# Designing a minibinder for a Knr4/Smi1-like protein

The target was a Knr4/Smi1-like domain-containing protein from Enterobacterales.

Target sequence: MTDRAMMYQKYLYSGFSFPDSFINYVSQSELEDIEPWWLFCSSSNYVDFWCEKVRELYPERKLIPFANWRYSDDIVCFDGEDTSGNPKVYYVHAFASSGWEDRGYTDDFTEWLKIASLESARNKEERAEDDV

Starting binder sequence: GREIRERLRAELRELYRGHMALLAAYEYAKENGGLTEEEEREFQREFAEYDRQAKEVREELERQ

Backbone model:
């Protein structure tokens, strides 16, 4: 496991494995720019914070949070109960009352990354203003 | 009852939101010029205060 993935070592649930797609992605020397999405594994402090807080906020679930839409409460989490080696990704509105936090899912990390990349491109296009 | 638990959960959520905002400020400062030892201690003291307050709310929730 890479240094970034190793930040999660104490938070992994029994039978869970990160998908190869995630491991390959976070093994890059520089992560791809998918702003405003950003990964918590940029610092072990963010990984520790979010892993601990989702356990406290949603103790009935086994969530492994890995990214946030910057300046929002929206995070994405692996399904820590999925033992297939290619877990679902849940969109979670953090800090919502229990039972109201779910905002959808993708089938796996590869699908999430495609969507996140498109969202990033759209966001950057909306912010880009070059005059004539 | 239920109303008290909802209020305590809301309080806990606001504490965690504030804690994350502080953590973001800390990481930003480290990336942009670094911190003096005094600044580091001040941040750590503030993190500990968030942890203390959150612990109190969680303990009260358990009593409900």
């Amino acid at each position: 496991m890479t240094d970034r993935a190793m930040m999660y070592q104490k938070y992994l649930y029994s039978g869970f494995s990160f998908p190869d797609s995630f491991i390959n992605y976070v093994s890059q020397s520089e992560l791809e720019d998918i702003e405003p999405w950003w990964l918590f594994c940029s610092s072990s402090n963010y990984v520790d914070f979010w892993c601990e807080k989702v356990r406290e906020l949603y103790p009935e679930r086994k969530l492994i949070p890995f990214a946030n839409w910057r300046y929002s409460d929206d995070i994405v989490c692996f399904d820590g109960e999925d033992t297939s080696g290619n877990p679902k990704v849940y969109y979670v509105h953090a800090f919502a009352s229990s039972g109201w936090e779910d905002r959808g899912y993708t089938d796996d990390f590869t699908e999430w990354l495609k969507i996140a990349s498109l969202e990033s491109a759209r966001n950057k296009e909306e912010r880009a203003e070059d005059d004539v | 009852g239920r109303e008290i638990r909802e209020r305590l959960r809301a309080e806990l959520r606001e504490l965690y939101r504030g804690h994350m905002a502080l953590l973001a400020a800390y990481e930003y400062a480290k990336e942009n010029g670094g911190l003096t030892e005094e600044e580091e201690r001040e941040f750590q003291r503030e993190f500990a205060e968030y942890d203390r307050q959150a612990k109190e709310v969680r303990e009260e929730l358990e009593r409900q």

Every structure here was predicted, and every verdict on binding was computed from those models rather than measured.

## Around the target's Asn45, Tyr46 and Asp73

The first mutant carried Arg13→Leu/Ala24→Gln/Glu27→Gly, and its predicted affinity fell below that of the starting design, which remained the incumbent. All three positions lay on the binder's first helix. Leu13 still rested against target Phe95, and Gln24 reached further than alanine had, packing against target Trp38 and Tyr46. Glu27, however, had hydrogen-bonded to target Ser43 and Asn45, which glycine has no side chain to do. Losing those bonds was a plausible cause, although the substitutions were not tested separately.

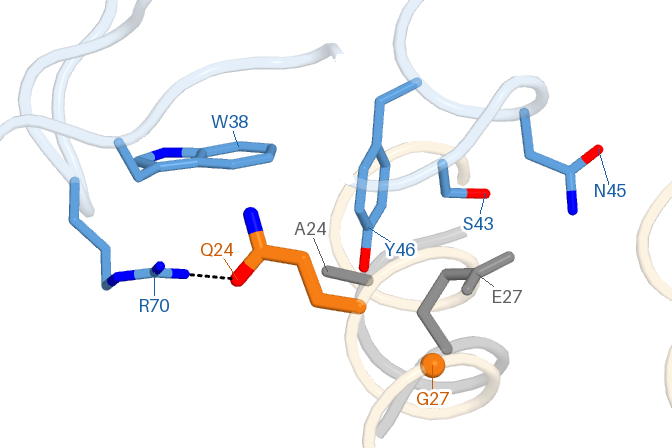
Glu27→Gly and Ala24→Gln near target Trp38, Ser43, Asn45 and Tyr46, with old side chains in gray, new ones in orange and target residues in blue. Dashes in these pictures mark polar contacts in a single prediction; some don't hold up in repeat predictions, and the text doesn't count them.

With Arg17→Glu/Met20→Leu/Glu27→Asp, the modelled interface deteriorated sharply. Binder Arg17 had formed a salt bridge with target Asp73, and glutamate put a negative charge beside that aspartate instead. The other changes looked milder. Leu20 kept methionine's contacts with target Tyr46 and Phe49 but not Trp38, while Asp27 kept the hydrogen bonds and gave up packing against Tyr46. Charge repulsion was the likeliest explanation.

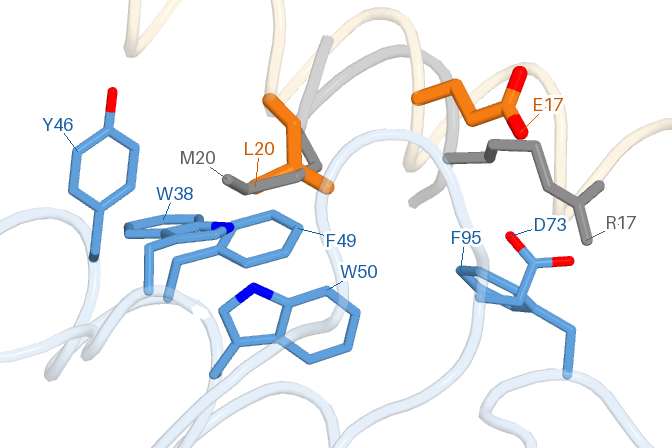
Met20→Leu and Arg17→Glu with target Trp38, Tyr46, Phe49 and Asp73.

Leu23→Phe/Glu27→Lys/Lys30→Arg brought a steep fall in predicted affinity. The mutant could not be placed reliably on the target, so only the old contacts offered clues. Binder Leu23 had fitted against target Asn45, Tyr46 and Phe49, where a rigid ring might have lacked room. Lysine at 27 replaced a hydrogen-bond acceptor with a positively charged donor, and binder Lys30 had only grazed target Asn45.

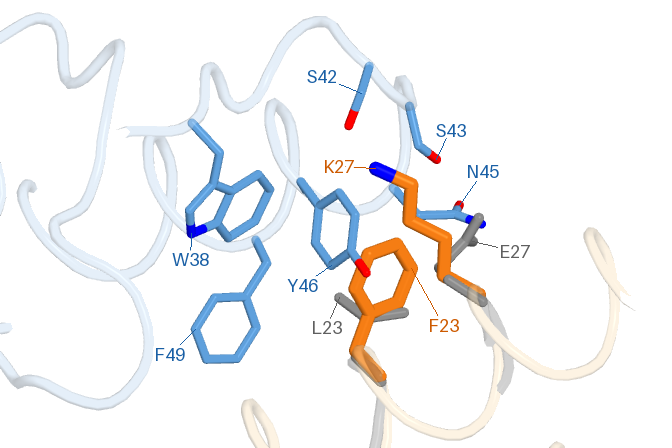
Leu23→Phe and Glu27→Lys overlaid on the incumbent's pose, near target Ser43, Asn45, Tyr46 and Phe49.

## The face against the target's Phe49 and Phe95

The modelled interface also deteriorated greatly under Arg13→Trp/Tyr16→Pro/Tyr26→Trp, and no trustworthy complex emerged. Binder Tyr16 had packed against target Lys53, Leu57 and Phe95 and hydrogen-bonded to Glu56. Proline removed that ring and, lacking a backbone NH, probably disturbed the helix too. The tryptophans added bulk beside target Phe95 and Asn45, with effects that could not be disentangled.

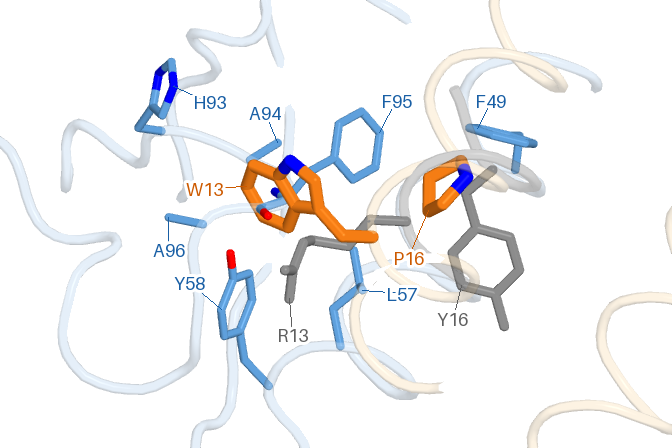
Tyr16→Pro and Arg13→Trp superimposed on the incumbent's pose, with target Phe49, Leu57 and Phe95.

Next came Arg13→Tyr/Met20→Ala/Leu23→Tyr, for which predicted affinity fell a long way. Again the binder's position was uncertain. Its Met20 had lain against target Trp38, Tyr46 and Phe49, and alanine was probably too short to cover those rings. This was also the second mutant with an aromatic residue at binder position 23 to fare badly, though both carried other substitutions.

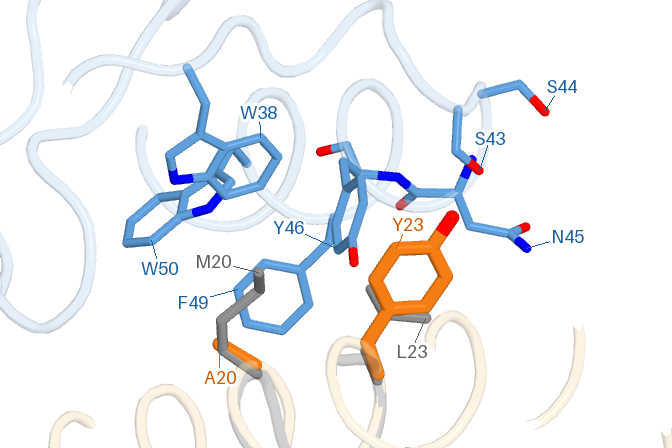
Met20→Ala and Leu23→Tyr laid over the incumbent's pose, beside target Trp38, Asn45, Tyr46 and Phe49.

For Arg13→Val/Arg17→Phe/Met20→Arg, the modelled interface deteriorated severely, leaving no dependable pose. Phenylalanine could not replace the salt bridge from binder Arg17 to target Asp73, and valine at 13 was short and poorly suited to a helix. Meanwhile, Arg20 brought a charge to the target's aromatic patch, where burying it could have been costly. Any of these might have contributed.

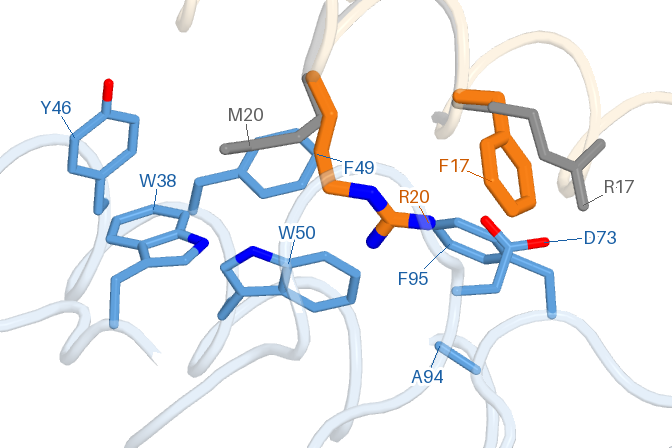
Met20→Arg and Arg17→Phe placed on the incumbent's pose, with target Tyr46, Phe49, Trp50 and Asp73.

Predicted affinity fell with Arg13→Lys/Tyr16→Trp/Tyr26→Phe. Lys13 stayed against target Phe95 and gained a salt bridge to Asp73, while Phe26, like the tyrosine before it, merely brushed target Asn45. Trp16 lost the hydrogen bond to target Glu56 but packed against Phe49, Lys53, Glu56, Leu57 and Phe95. These contacts did not readily explain the decline. The larger ring may have fitted awkwardly, since touching more residues need not mean packing well.

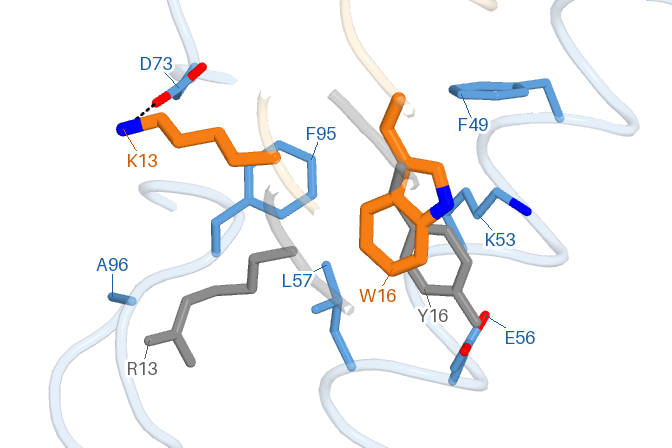
Tyr16→Trp and Arg13→Lys among target Phe49, Lys53, Glu56, Leu57, Asp73 and Phe95.

## Beside the target's Tyr46 and Trp50

Met20→Gln/Ala24→Val/Lys30→Arg left predicted affinity about where it was, and the incumbent stood. Gln20 gave up target Trp38 and Tyr46, but kept Phe49 and both packed against and hydrogen-bonded to Trp50. Val24 made firmer contact with target Tyr46, and Arg30 remained at the margin near target Asn45. Gains and losses may have cancelled. In this combination at least, binder position 20 accepted an uncharged polar side chain about as long as methionine.

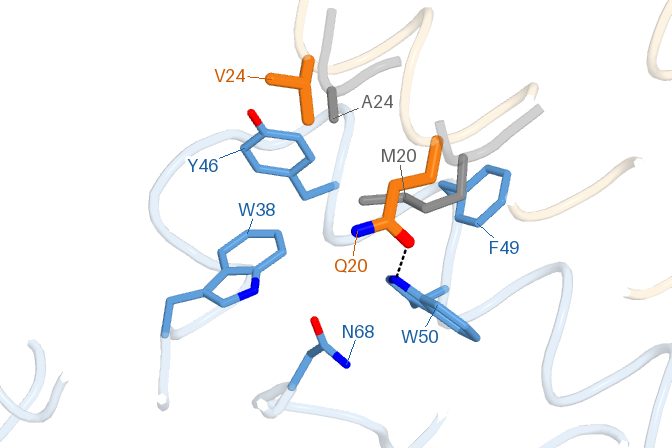
Met20→Gln and Ala24→Val next to target Trp38, Tyr46, Phe49 and Trp50.

On its own, Ala24→Gly made no appreciable difference to the modelled interface and was not kept. Alanine and glycine both only skimmed target Tyr46, suggesting that the methyl group at binder position 24 contributed little.

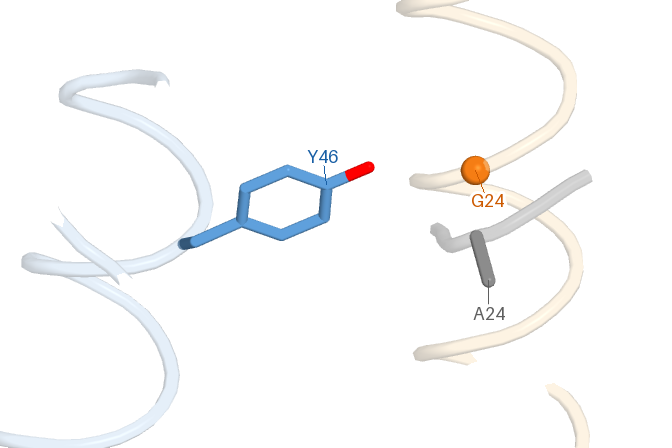
Ala24→Gly beside target Tyr46.

## The pocket by the target's Lys53 and Leu57

The single substitution Tyr16→Lys made predicted affinity fall drastically, and the binder no longer had a well-defined placement. Here the loss could be assigned to one position. Tyrosine had presented a broad ring to target Leu57, Phe95 and the hydrocarbon stem of Lys53. A flexible lysine probably filled that space poorly while bringing its positive charge near that of Lys53.

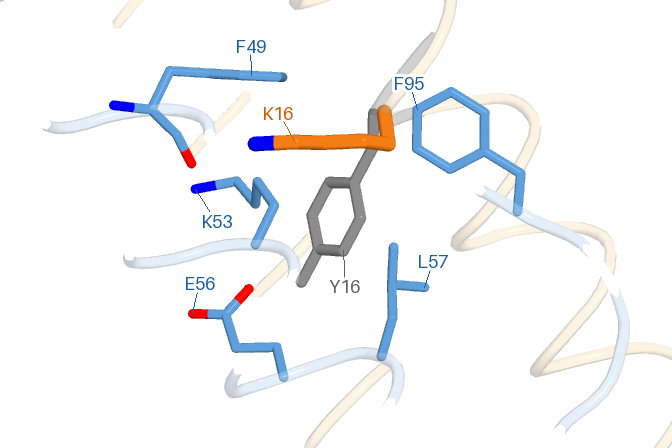
Tyr16→Lys overlaid on the incumbent's pose, with target Lys53, Glu56, Leu57 and Phe95.

With Tyr16→Phe/Met20→Leu/Arg58→Ile, the modelled interface improved, and this mutant became the incumbent. Phe16 retained the packing against target Lys53, Leu57 and Phe95 without tyrosine's hydrogen bond to Glu56. Leu20 kept target Tyr46 and Phe49 and exchanged Trp38 for Trp50. On the binder's second helix, Ile58 still touched target Glu56 but lost arginine's salt bridge. The polar links to Glu56 were thus dispensable in this combination. Better nonpolar packing may have outweighed them, though no single substitution could be credited.

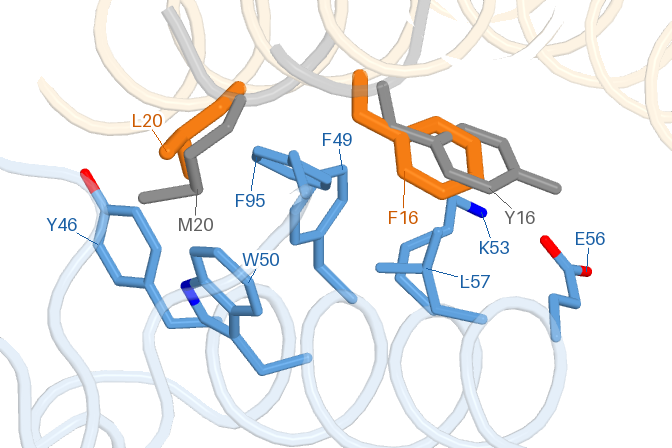
Tyr16→Phe and Met20→Leu against target Tyr46, Phe49, Trp50, Lys53, Leu57 and Phe95.

## The edge at the target's Ser43 and Asn45

Predicted affinity rose when Glu6→Gln/Leu23→Ile/Ala54→Ser was added, and all three substitutions were carried forward. Binder position 6 had no consistent target contact before or after, and Ser54 gained only a glancing one with target Lys53. Ile23 met the same target residues as leucine: Asn45, Tyr46 and Phe49. The clearer changes lay elsewhere. Binder Leu12 now packed against target Phe95, binder Phe16 reached target Phe49 and Trp50, and binder Glu27 stopped packing against target Tyr46. The helix may have settled differently on the aromatic surface, but which substitution caused this was unresolved.

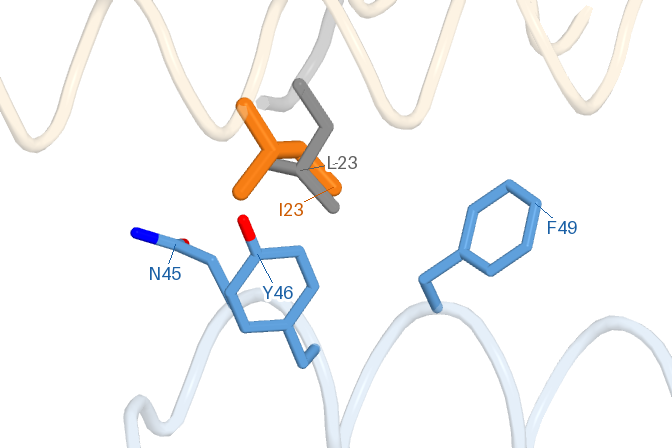
Leu23→Ile with target Asn45, Tyr46 and Phe49.

Glu27→Asp, made alone, improved the modelled interface and gave a new incumbent. Aspartate kept the hydrogen bonds to target Ser43 and Asn45. Being shorter and less flexible, it may have made them at a lower cost in freedom of movement, although the contacts themselves showed no gain. Indeed, the salt bridge between binder Arg17 and target Asp73 disappeared.

That result shed light on the second mutant. Its Leu20 and Asp27 had now both appeared in improved designs, albeit in different backgrounds, and the Arg17 bridge had proved expendable. Repulsion from binder Glu17 therefore looked still more likely as the cause of that earlier decline.

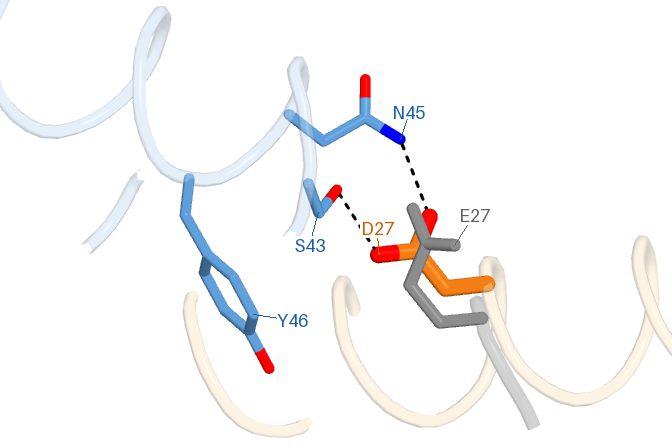
Glu27→Asp near target Ser43, Asn45 and Tyr46.

## Around the target's Phe95

After Arg9→Gln, predicted affinity was essentially unchanged, so the incumbent stayed. Its Arg9, near the start of the first helix, had packed against target Phe95 and hydrogen-bonded to Ser97. Glutamine bonded to the backbone of Phe95 instead, and binder Lys55 lost contact with target Glu56. One polar contact with this target loop apparently served about as well as another.

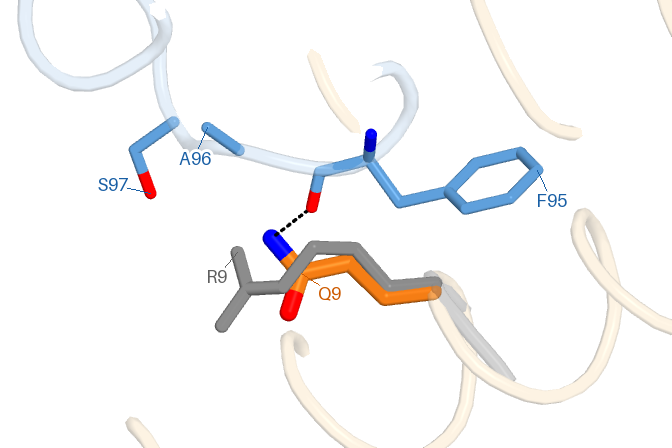
Arg9→Gln beside target Phe95, Ala96 and Ser97.

The modelled interface held steady with Arg9→His, which was not adopted either. Histidine gave up arginine's bond to target Ser97, hydrogen-bonded to the Phe95 backbone and packed against Phe95 and Ala96. Together, these two mutants suggested that binder position 9 did not need arginine's charge or length.

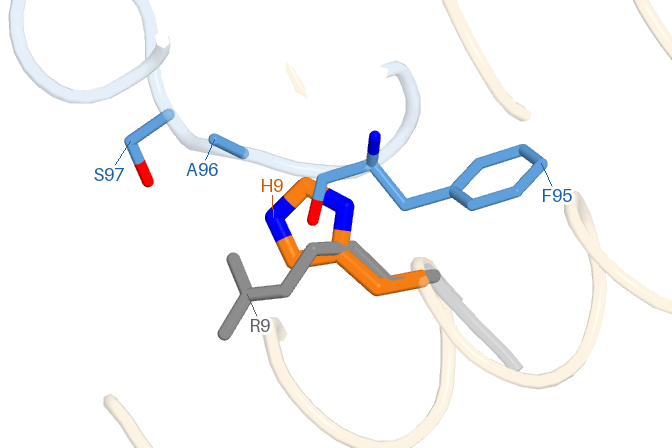
Arg9→His alongside target Phe95, Ala96 and Ser97.

Phe16→Leu caused predicted affinity to fall, and the incumbent was retained. Leucine still touched target Phe49, Lys53 and Phe95 but no longer reached Trp50 or Leu57. Elsewhere, binder Arg17 regained its bridge to target Asp73 and binder Ser54 hydrogen-bonded to target Lys53, while binder Asp51 came unfavorably close to target Glu56. Hydrophobicity alone seemed insufficient at position 16, with the smaller side chain probably leaving the pocket underfilled.

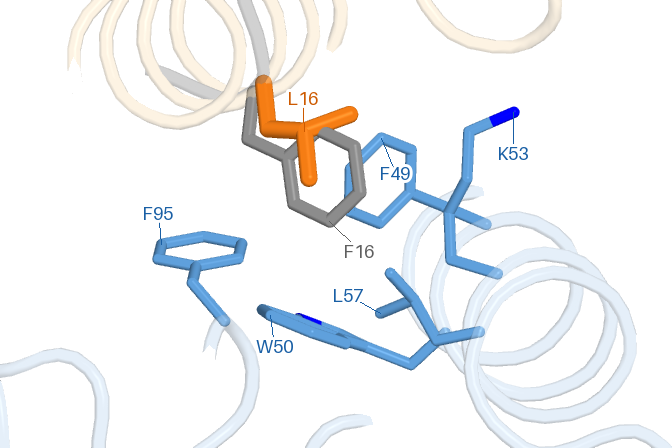
Phe16→Leu among target Phe49, Trp50, Lys53, Leu57 and Phe95.

## What the target wants from a binder

The best design was the incumbent formed by Glu27→Asp, carrying Glu6→Gln/Tyr16→Phe/Met20→Leu/Leu23→Ile/Glu27→Asp/Ala54→Ser/Arg58→Ile overall. Its predicted affinity had risen far above that of the start, and its interface was modelled with confidence.

Final binder sequence: GREIRQRLRAELRELFRGHLALIAAYDYAKENGGLTEEEEREFQREFAEYDRQSKEVIEELERQ

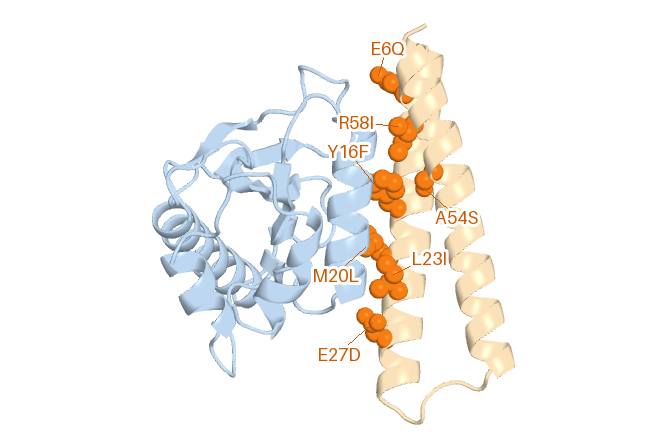
The whole final complex, with the target in pale blue, the binder in pale orange and side chains that differ from the start as orange spheres.

The predictions favored a helix that laid well-sized nonpolar side chains across the target's Tyr46, Phe49, Trp50, Leu57 and Phe95. Binder position 16 was central and did best with phenylalanine, while tyrosine was workable. Binder Leu20 and Ile23 continued this strip, supported by Leu12 and His19, and position 20 also tolerated glutamine in one combination.

At the edges, the models favored a short acidic residue at binder position 27 to bond with target Ser43 and Asn45. A positive residue suited the vicinity of target Asp73, a role filled by binder Arg13 in the final complex. On the second helix, binder Asp51 paired with target Lys53, Lys55 touched target Glu56, and Ile58 packed against target Glu56 and Leu57. Binder position 9 accepted several hydrogen-bonding side chains, and position 24 was similarly forgiving.

The clearest things to avoid were lysine and leucine at binder position 16, each tested alone. On the weaker evidence of combined substitutions, the predictions also disfavored proline or tryptophan at 16, alanine or arginine at 20, aromatic rings at 23, glycine or lysine at 27, and a negative charge at 17 facing target Asp73.